Biochemist: A phenylalanine on one of the target's strands, ringed by binder aromatics, marks this site on PorP/SprF, a type IX secretion membrane protein from a Sphingobacteriales bacterium.

The target is MKFDIGPEISYPLNSDFHTTHSIGFGATSRAAYYFTDEISTGIRVGYDYFISRKYAGPSVDTYYNLTWTSFLANFQYDFPKNVYIGGDAGVGLLSIKGSSNSMFNTSLYIGKAVTFGKSTLGISLHWTQARESSDRNETVGIRAAYRFN

The starting minibinder, which receives every replacement, is GPPSAEFLGARERDVELPFSKSRYRFRVSRFTFRNKKTGKRFAVYLAAELGDEDSPAFFPAAEPLN

In silico complex, binder last:
Amino acid sequence: MKFDIGPEISYPLNSDFHTTHSIGFGATSRAAYYFTDEISTGIRVGYDYFISRKYAGPSVDTYYNLTWTSFLANFQYDFPKNVYIGGDAGVGLLSIKGSSNSMFNTSLYIGKAVTFGKSTLGISLHWTQARESSDRNETVGIRAAYRFN
Amino acid sequence: GPPSAEFLGARERDVELPFSKSRYRFRVSRFTFRNKKTGKRFAVYLAAELGDEDSPAFFPAAEPLN
Repeated sequence: MKFDIGPEISYPLNSDFHTTHSIGFGATSRAAYYFTDEISTGIRVGYDYFISRKYAGPSVDTYYNLTWTSFLANFQYDFPKNVYIGGDAGVGLLSIKGSSNSMFNTSLYIGKAVTFGKSTLGISLHWTQARESSDRNETVGIRAAYRFN
Repeated sequence: GPPSAEFLGARERDVELPFSKSRYRFRVSRFTFRNKKTGKRFAVYLAAELGDEDSPAFFPAAEPLN
């Protein structure tokens, strides 16, 4: 089993989410089992906090920050030269003002790692969605992943 | 295929996944492999959402077989 953890930032892409929230930041952690030197599967958990846009809306919801908690199955492929791709799928809990919605949460990411000693630092770009019926929250962002041991 | 694994075959099927009050249609490709060192088999899945023309979901998955 290999473990990584790190901060991430996320930027809302879809027009509805972008209108109500500006940027998200948080942390994500992965525990992975390697089938081969290249192919792994595991779980990812994440917690992200999105800043509301405080401007000029009649809706109370546009003035509340959003939390996004993730519980995901993970897959990753490690290429030569420390390049990696991966993806996640599972449940995202998106909350505003204490009211939560369970959404189908998926992601894809591509990154590159640097090893030093027994540690590895990976930097990746991620594309993430959470969906339920007609509701959609879509982001892109940057994630750092520190793998110890 | 990956250098550490022997490719055993591929299949494709369309599935419907319920989530809460929604139903999502996916075309799922399943690739079966054997780890060359251990002889253990595993599957890798690639799922692509059908019917969403705006921003379809894509995700991989994997699981051990034996």

Structural biologist: That is target Phe104. All structures and binding changes here are computed, and none is confirmed by measurement.

Biochemist: Does tyrosine 24 to phenylalanine leave the target bound more firmly?

Structural biologist: No, far less firmly, by prediction. Tyr24 rests against target Phe104 and Arg131, while the mutant finds no reliable pose. The hydroxyl may suit that partly polar spot.

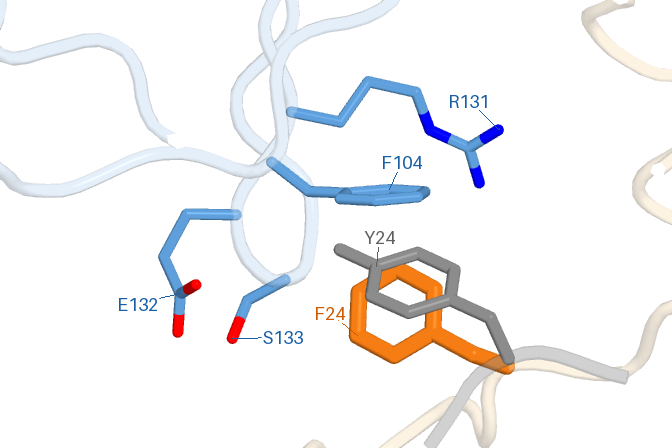
Tyrosine 24 to phenylalanine, overlaid on the earlier pose near Phe104 and Arg131, with the old side chain gray, the new orange and target residues blue. These views use one predicted model apiece and draw its polar contacts as dashes; the text goes by what most predictions agree on, which may be fewer bonds.

Biochemist: Does phenylalanine 59 to tyrosine, with alanine 62 to glutamate, affect binding?

Structural biologist: Predicted binding weakens sharply, with no trustworthy pose. Phe59 originally touches target Ala89, Phe104 and Thr106, and Ala62 meets target Phe35 and Phe75. Either replacement could put polarity somewhere too greasy.

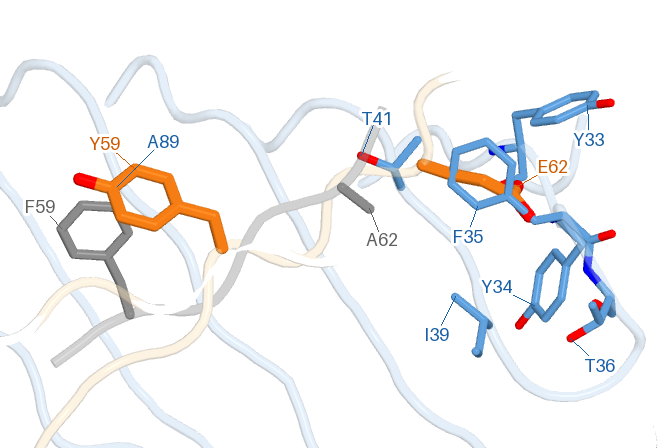
Tyr59 and Glu62 overlaid on the earlier pose, near target Phe35, Thr41 and Ala89.

Biochemist: Does serine 20 to arginine, with alanine 61 to phenylalanine, make the binder stick better?

Structural biologist: Yes, much better in the model, and this becomes the working design. Ser20 hydrogen-bonds to target Glu132; the longer arginine lies against Glu132 and bonds to target Asn101 and the Ser102 backbone. Position 61 only grazes target Phe75 either way. Binder Glu53 also takes over Asp52's salt bridges to target Arg131 and Arg136. Arginine looks the likelier contributor, but is not isolated.

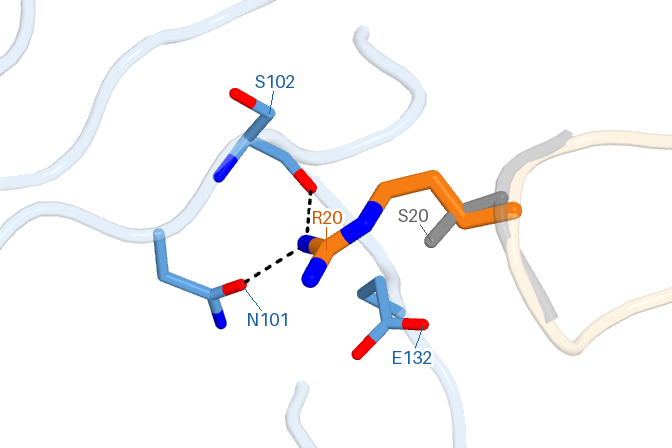
Serine 20 to arginine, with target Asn101, Ser102 and Glu132.

Biochemist: Should proline 56 to leucine bind worse than the working design?

Structural biologist: Yes, far worse, as predicted. Proline skims target Trp127, Gln129 and Arg131, whereas leucine settles against target Thr106 through Leu108 and Trp127 through Gln129. Neighboring polar contacts shuffle, but the extra packing leaves the loss unexplained.

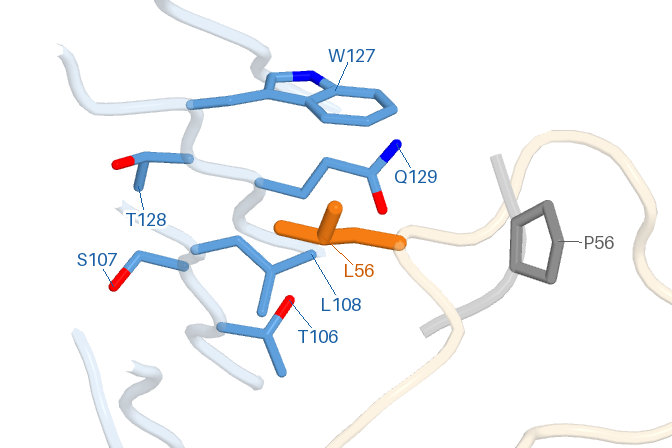
Proline 56 to leucine near target Leu108 and Trp127, with the old binder overlaid on the new pose.

Biochemist: Is proline 60 to tyrosine expected to enhance or reduce affinity?

Structural biologist: It is expected to reduce it. Proline sits against target Phe75 and Gly87; tyrosine keeps Phe75 but trades Gly87 for Leu108. Room there may be limited.

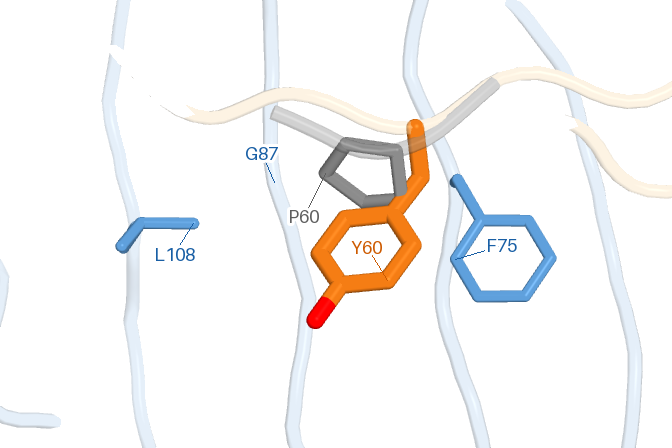
Proline 60 to tyrosine, with target Phe75, Gly87 and Leu108.

Biochemist: How would alanine 5 to tyrosine, with proline 60 to serine, fare?

Structural biologist: Much worse is the prediction, without a dependable pose. Ala5 only brushes target Thr36. Serine might dislike the nonpolar spot beside target Phe75, but either replacement could be responsible.

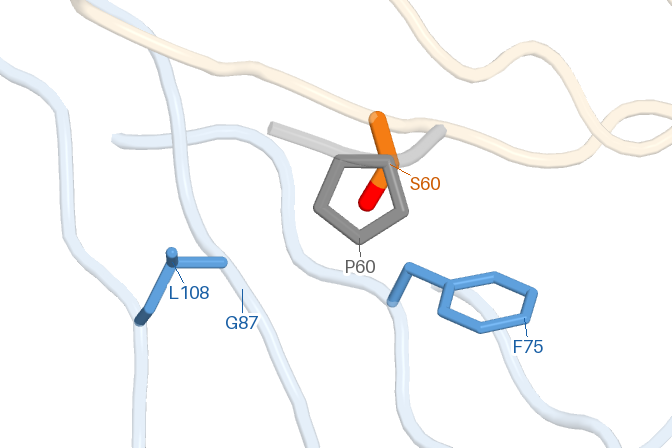
Proline 60 to serine, overlaid on the earlier pose near target Phe75 and Gly87.

Biochemist: Does serine 4 to asparagine give a firmer hold?

Structural biologist: No, the computed hold is weaker. Serine touches target Thr36 and hydrogen-bonds to target Glu38. Asparagine loses that bond and hardly reaches the loop, suggesting a short hydroxyl fits better.

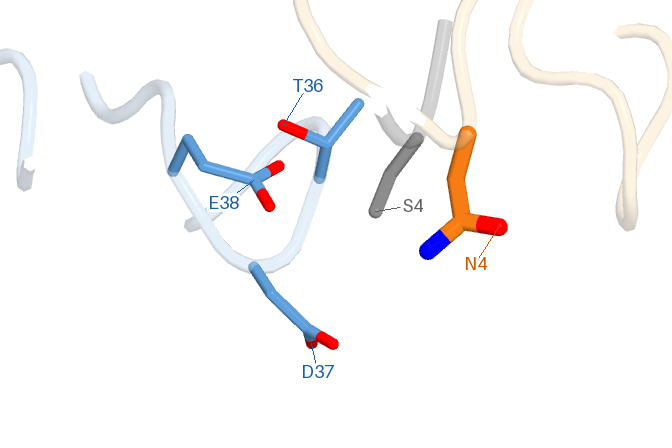
Serine 4 to asparagine, with target Thr36, Asp37 and Glu38.

Biochemist: Tell me whether glutamate 49 to isoleucine affects binding.

Structural biologist: It seems to: modelled binding drops steeply. A salt bridge to target Arg131 gives way to packing against Arg131 and Phe104, while binder Leu17 and Tyr24 lose Phe104. A hydrocarbon is probably a poor substitute for that charge.

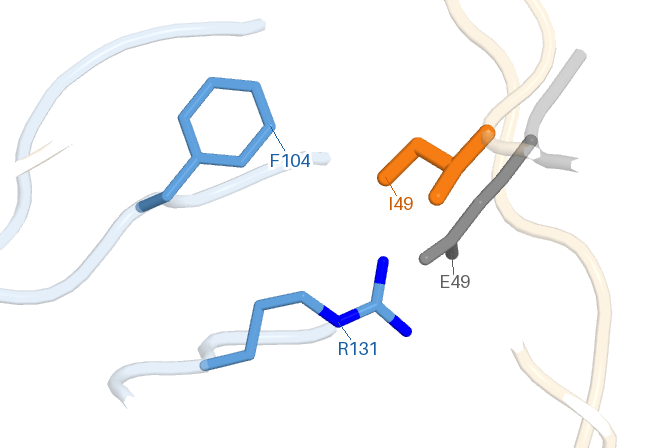
Glutamate 49 to isoleucine, with target Phe104 and Arg131.

Biochemist: Does valine 44 to glycine improve sticking?

Structural biologist: No, predicted binding is much worse, and no convincing pose emerges. Glycine removes valine's contact with target Phe75 and may also loosen the binder's strand.

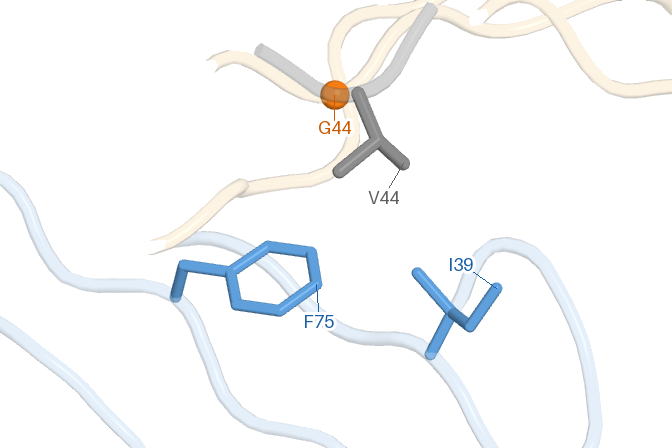
Valine 44 to glycine, overlaid on the earlier pose near target Ile39 and Phe75.

Biochemist: Should serine 4 to tyrosine, with arginine 20 to leucine, bind worse?

Structural biologist: Yes, far worse by computation. Tyr4 makes no lasting contact, so the bond to target Glu38 goes. Leu20 touches target Ser102 and Met103 but cannot supply arginine's hydrogen bonds. Either loss could matter.

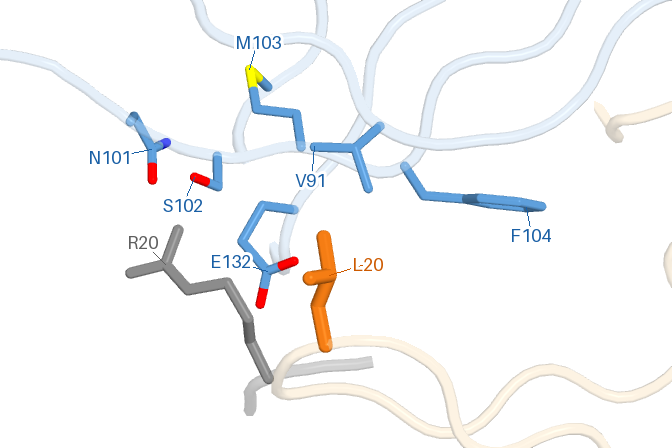
Arginine 20 to leucine, with target Asn101, Ser102 and Met103.

Biochemist: Is phenylalanine 59 to tyrosine, alone, enhancing or reducing?

Structural biologist: It is expected to be strongly reducing. The ring keeps target Ala89 and Thr106 but loses Phe104, and binder Phe58 leaves target Leu108. The added hydroxyl seems to disturb a close, nonpolar fit.

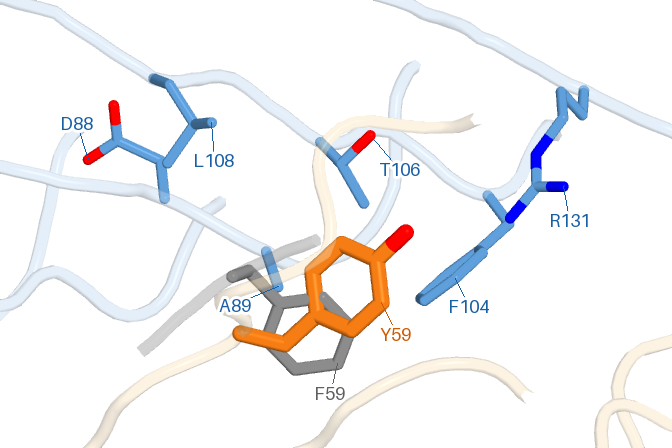
Phenylalanine 59 to tyrosine, with target Ala89, Phe104 and Thr106.

Biochemist: What if the binder carries arginine 20 to serine and alanine 57 to aspartate?

Structural biologist: It likely fares far worse. Ser20 keeps just a bond to target Glu132. Asp57, unlike the barely engaged alanine, bonds to target Gln129 and pairs with Arg131, but binder Glu53 loses its salt bridges. The two effects cannot be separated.

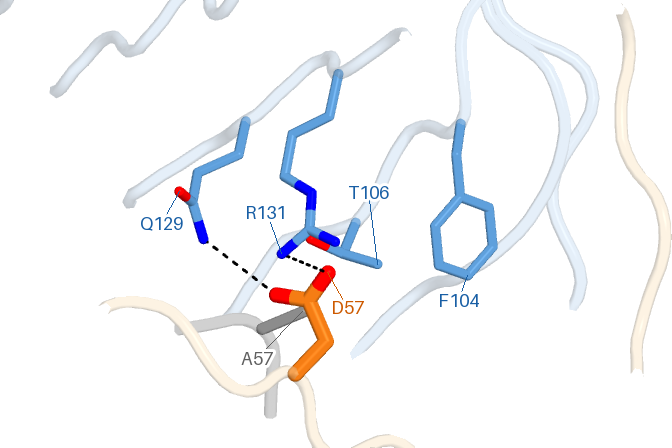
Alanine 57 to aspartate, with target Gln129 and Arg131.

Biochemist: Does proline 2 to phenylalanine, with arginine 20 to threonine, bind more firmly?

Structural biologist: No, much less firmly in the model. Position 2 keeps target Tyr77 but loses Ile39. Thr20 touches target Val91, Ser102 and Met103 without arginine's hydrogen bonds. Both may contribute.

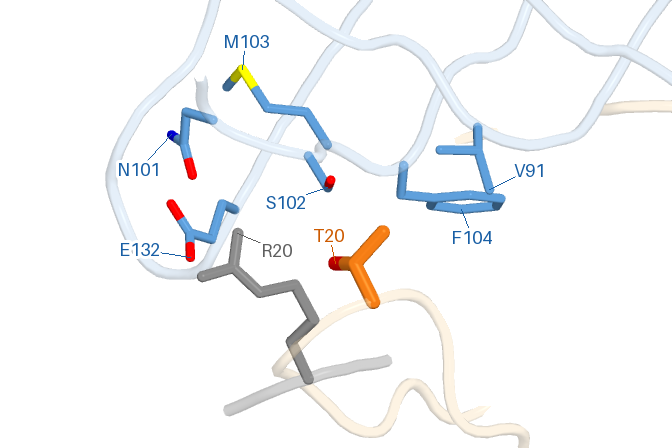
Arginine 20 to threonine, with target Val91, Ser102 and Met103.

Biochemist: Does phenylalanine 58 to glutamine change binding?

Structural biologist: Predicted binding weakens greatly, leaving no credible pose. Phe58 leans on target Leu108, which a polar amide would presumably cover poorly.

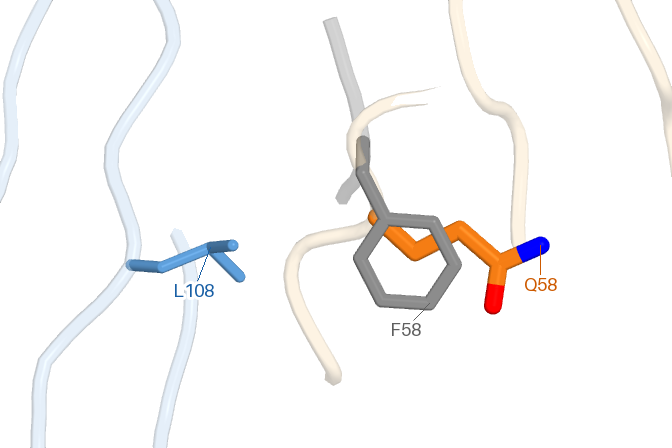
Phenylalanine 58 to glutamine, overlaid on the earlier pose near target Leu108.

Biochemist: Does phenylalanine 59 to leucine, with alanine 62 to methionine, help it stick?

Structural biologist: No, computed binding is far worse. Leu59 loses target Thr106. Met62 adds target Ile39 and Thr41, yet binder Pro2 and Pro3 lose their contacts. Methionine may crowd that end, though neither replacement is isolated.

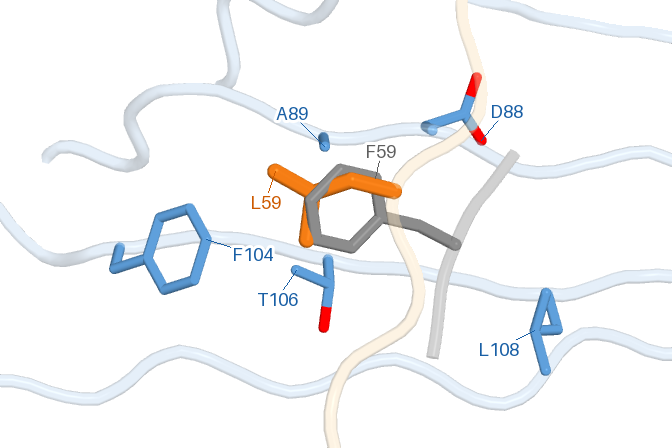
Phenylalanine 59 to leucine, with target Ala89, Phe104 and Thr106.

Biochemist: Should proline 60 to alanine bind worse?

Structural biologist: No, it is predicted to bind better, and becomes the working design. Alanine keeps target Phe75 and gives up Gly87. Binder Ala57 now meets target Thr106, and Asp52 reclaims the salt bridges from Glu53. A small residue without proline's backbone constraint may let the strand settle.

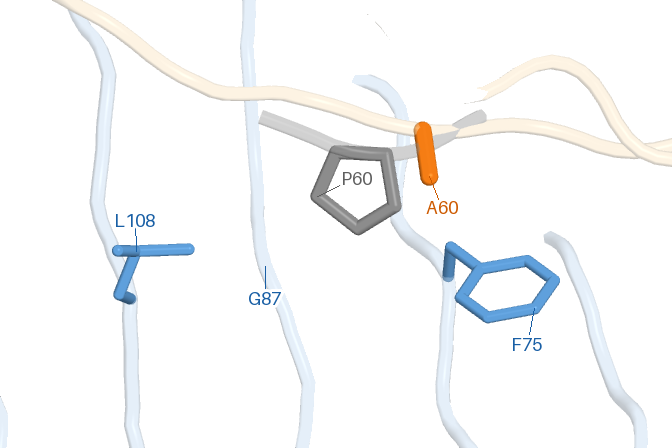
Proline 60 to alanine, with target Phe75 and Gly87.

Biochemist: With Ala60 present, is proline 56 to leucine enhancing or reducing?

Structural biologist: It is expected to be neither, so Pro56 stays. Here leucine, like proline, only skims target Trp127 and Gln129, although binder Asp52 loses its salt bridges. Its effect apparently depends on the surrounding sequence.

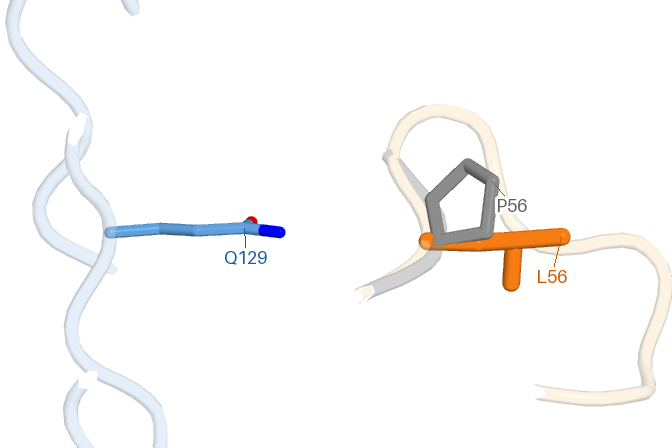
Proline 56 to leucine, with target Gln129.

Biochemist: How would serine 4 to threonine, with proline 56 to leucine, fare?

Structural biologist: Likely worse than the working design. Thr4 retains the bond to target Glu38 but loses Thr36. Leu56 nestles between the target strands bearing Thr106 and Gln129, with backbone bonds to both, while binder Pro2 disengages. Gains at one end may cost the other.

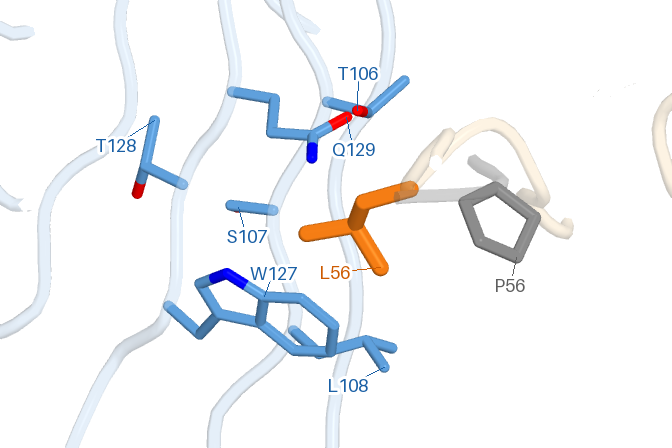
Proline 56 to leucine, with target Thr106, Leu108, Trp127 and Gln129.

Biochemist: Does phenylalanine 42 to tyrosine, with alanine 60 to leucine, tighten the hold?

Structural biologist: No, the predicted hold is far weaker. Tyr42 keeps target Thr36 and Ile39 but loses Phe35, and Leu60 still touches only Phe75. Either the hydroxyl or the bulk could be responsible.

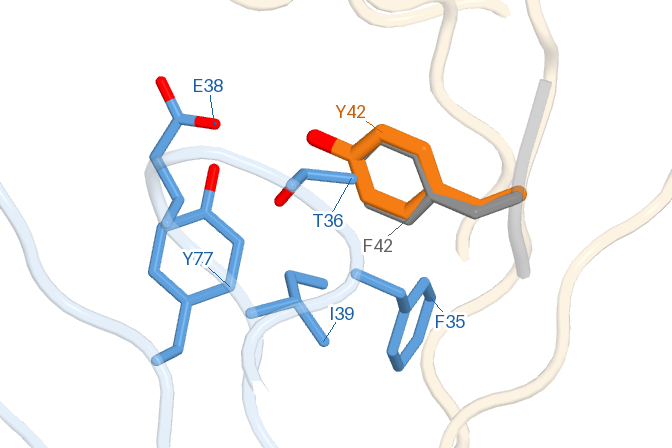
Phenylalanine 42 to tyrosine near target Phe35 and Ile39, with the old binder overlaid on the new pose.

Biochemist: Which design is best overall?

Structural biologist: The one with Arg20, Ala60 and Phe61, predicted to bind far better than the start, with a confidently modelled interface.

Its sequence is GPPSAEFLGARERDVELPFRKSRYRFRVSRFTFRNKKTGKRFAVYLAAELGDEDSPAFFAFAEPLN

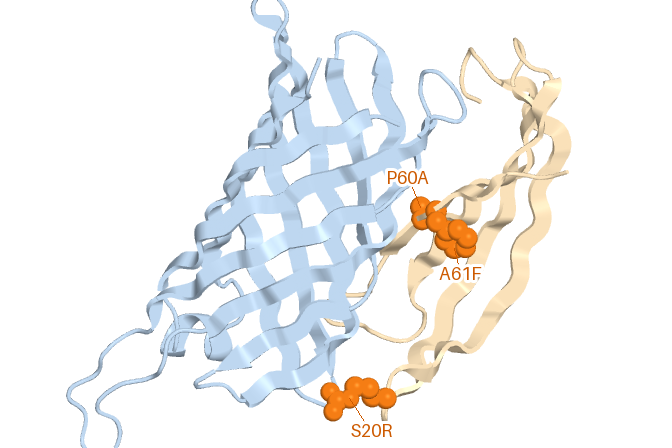
The final complex, target pale blue and binder pale orange, with side chains differing from the start as orange spheres.

Biochemist: What does this target want from a binder?

Structural biologist: The predictions favor aromatics around target Phe104, namely binder Phe19, Tyr24 and Phe26, with Phe58 and Phe59 covering target Leu108 and Ala89. Target Phe35, Ile39 and Phe75 take nonpolar partners: binder Phe42, Val44 and small alanines at 60 and 62. At the polar edges, they favor binder Ser4 for target Glu38, Glu49 for target Arg131 and, less certainly, Arg20 for target Asn101 and Ser102.

They disfavor removing the hydroxyl at binder position 24 or the charge at 49, adding polarity at 58 or 59, glycine at 44 and bulk at 60. Extra contacts alone do not reliably improve predicted binding.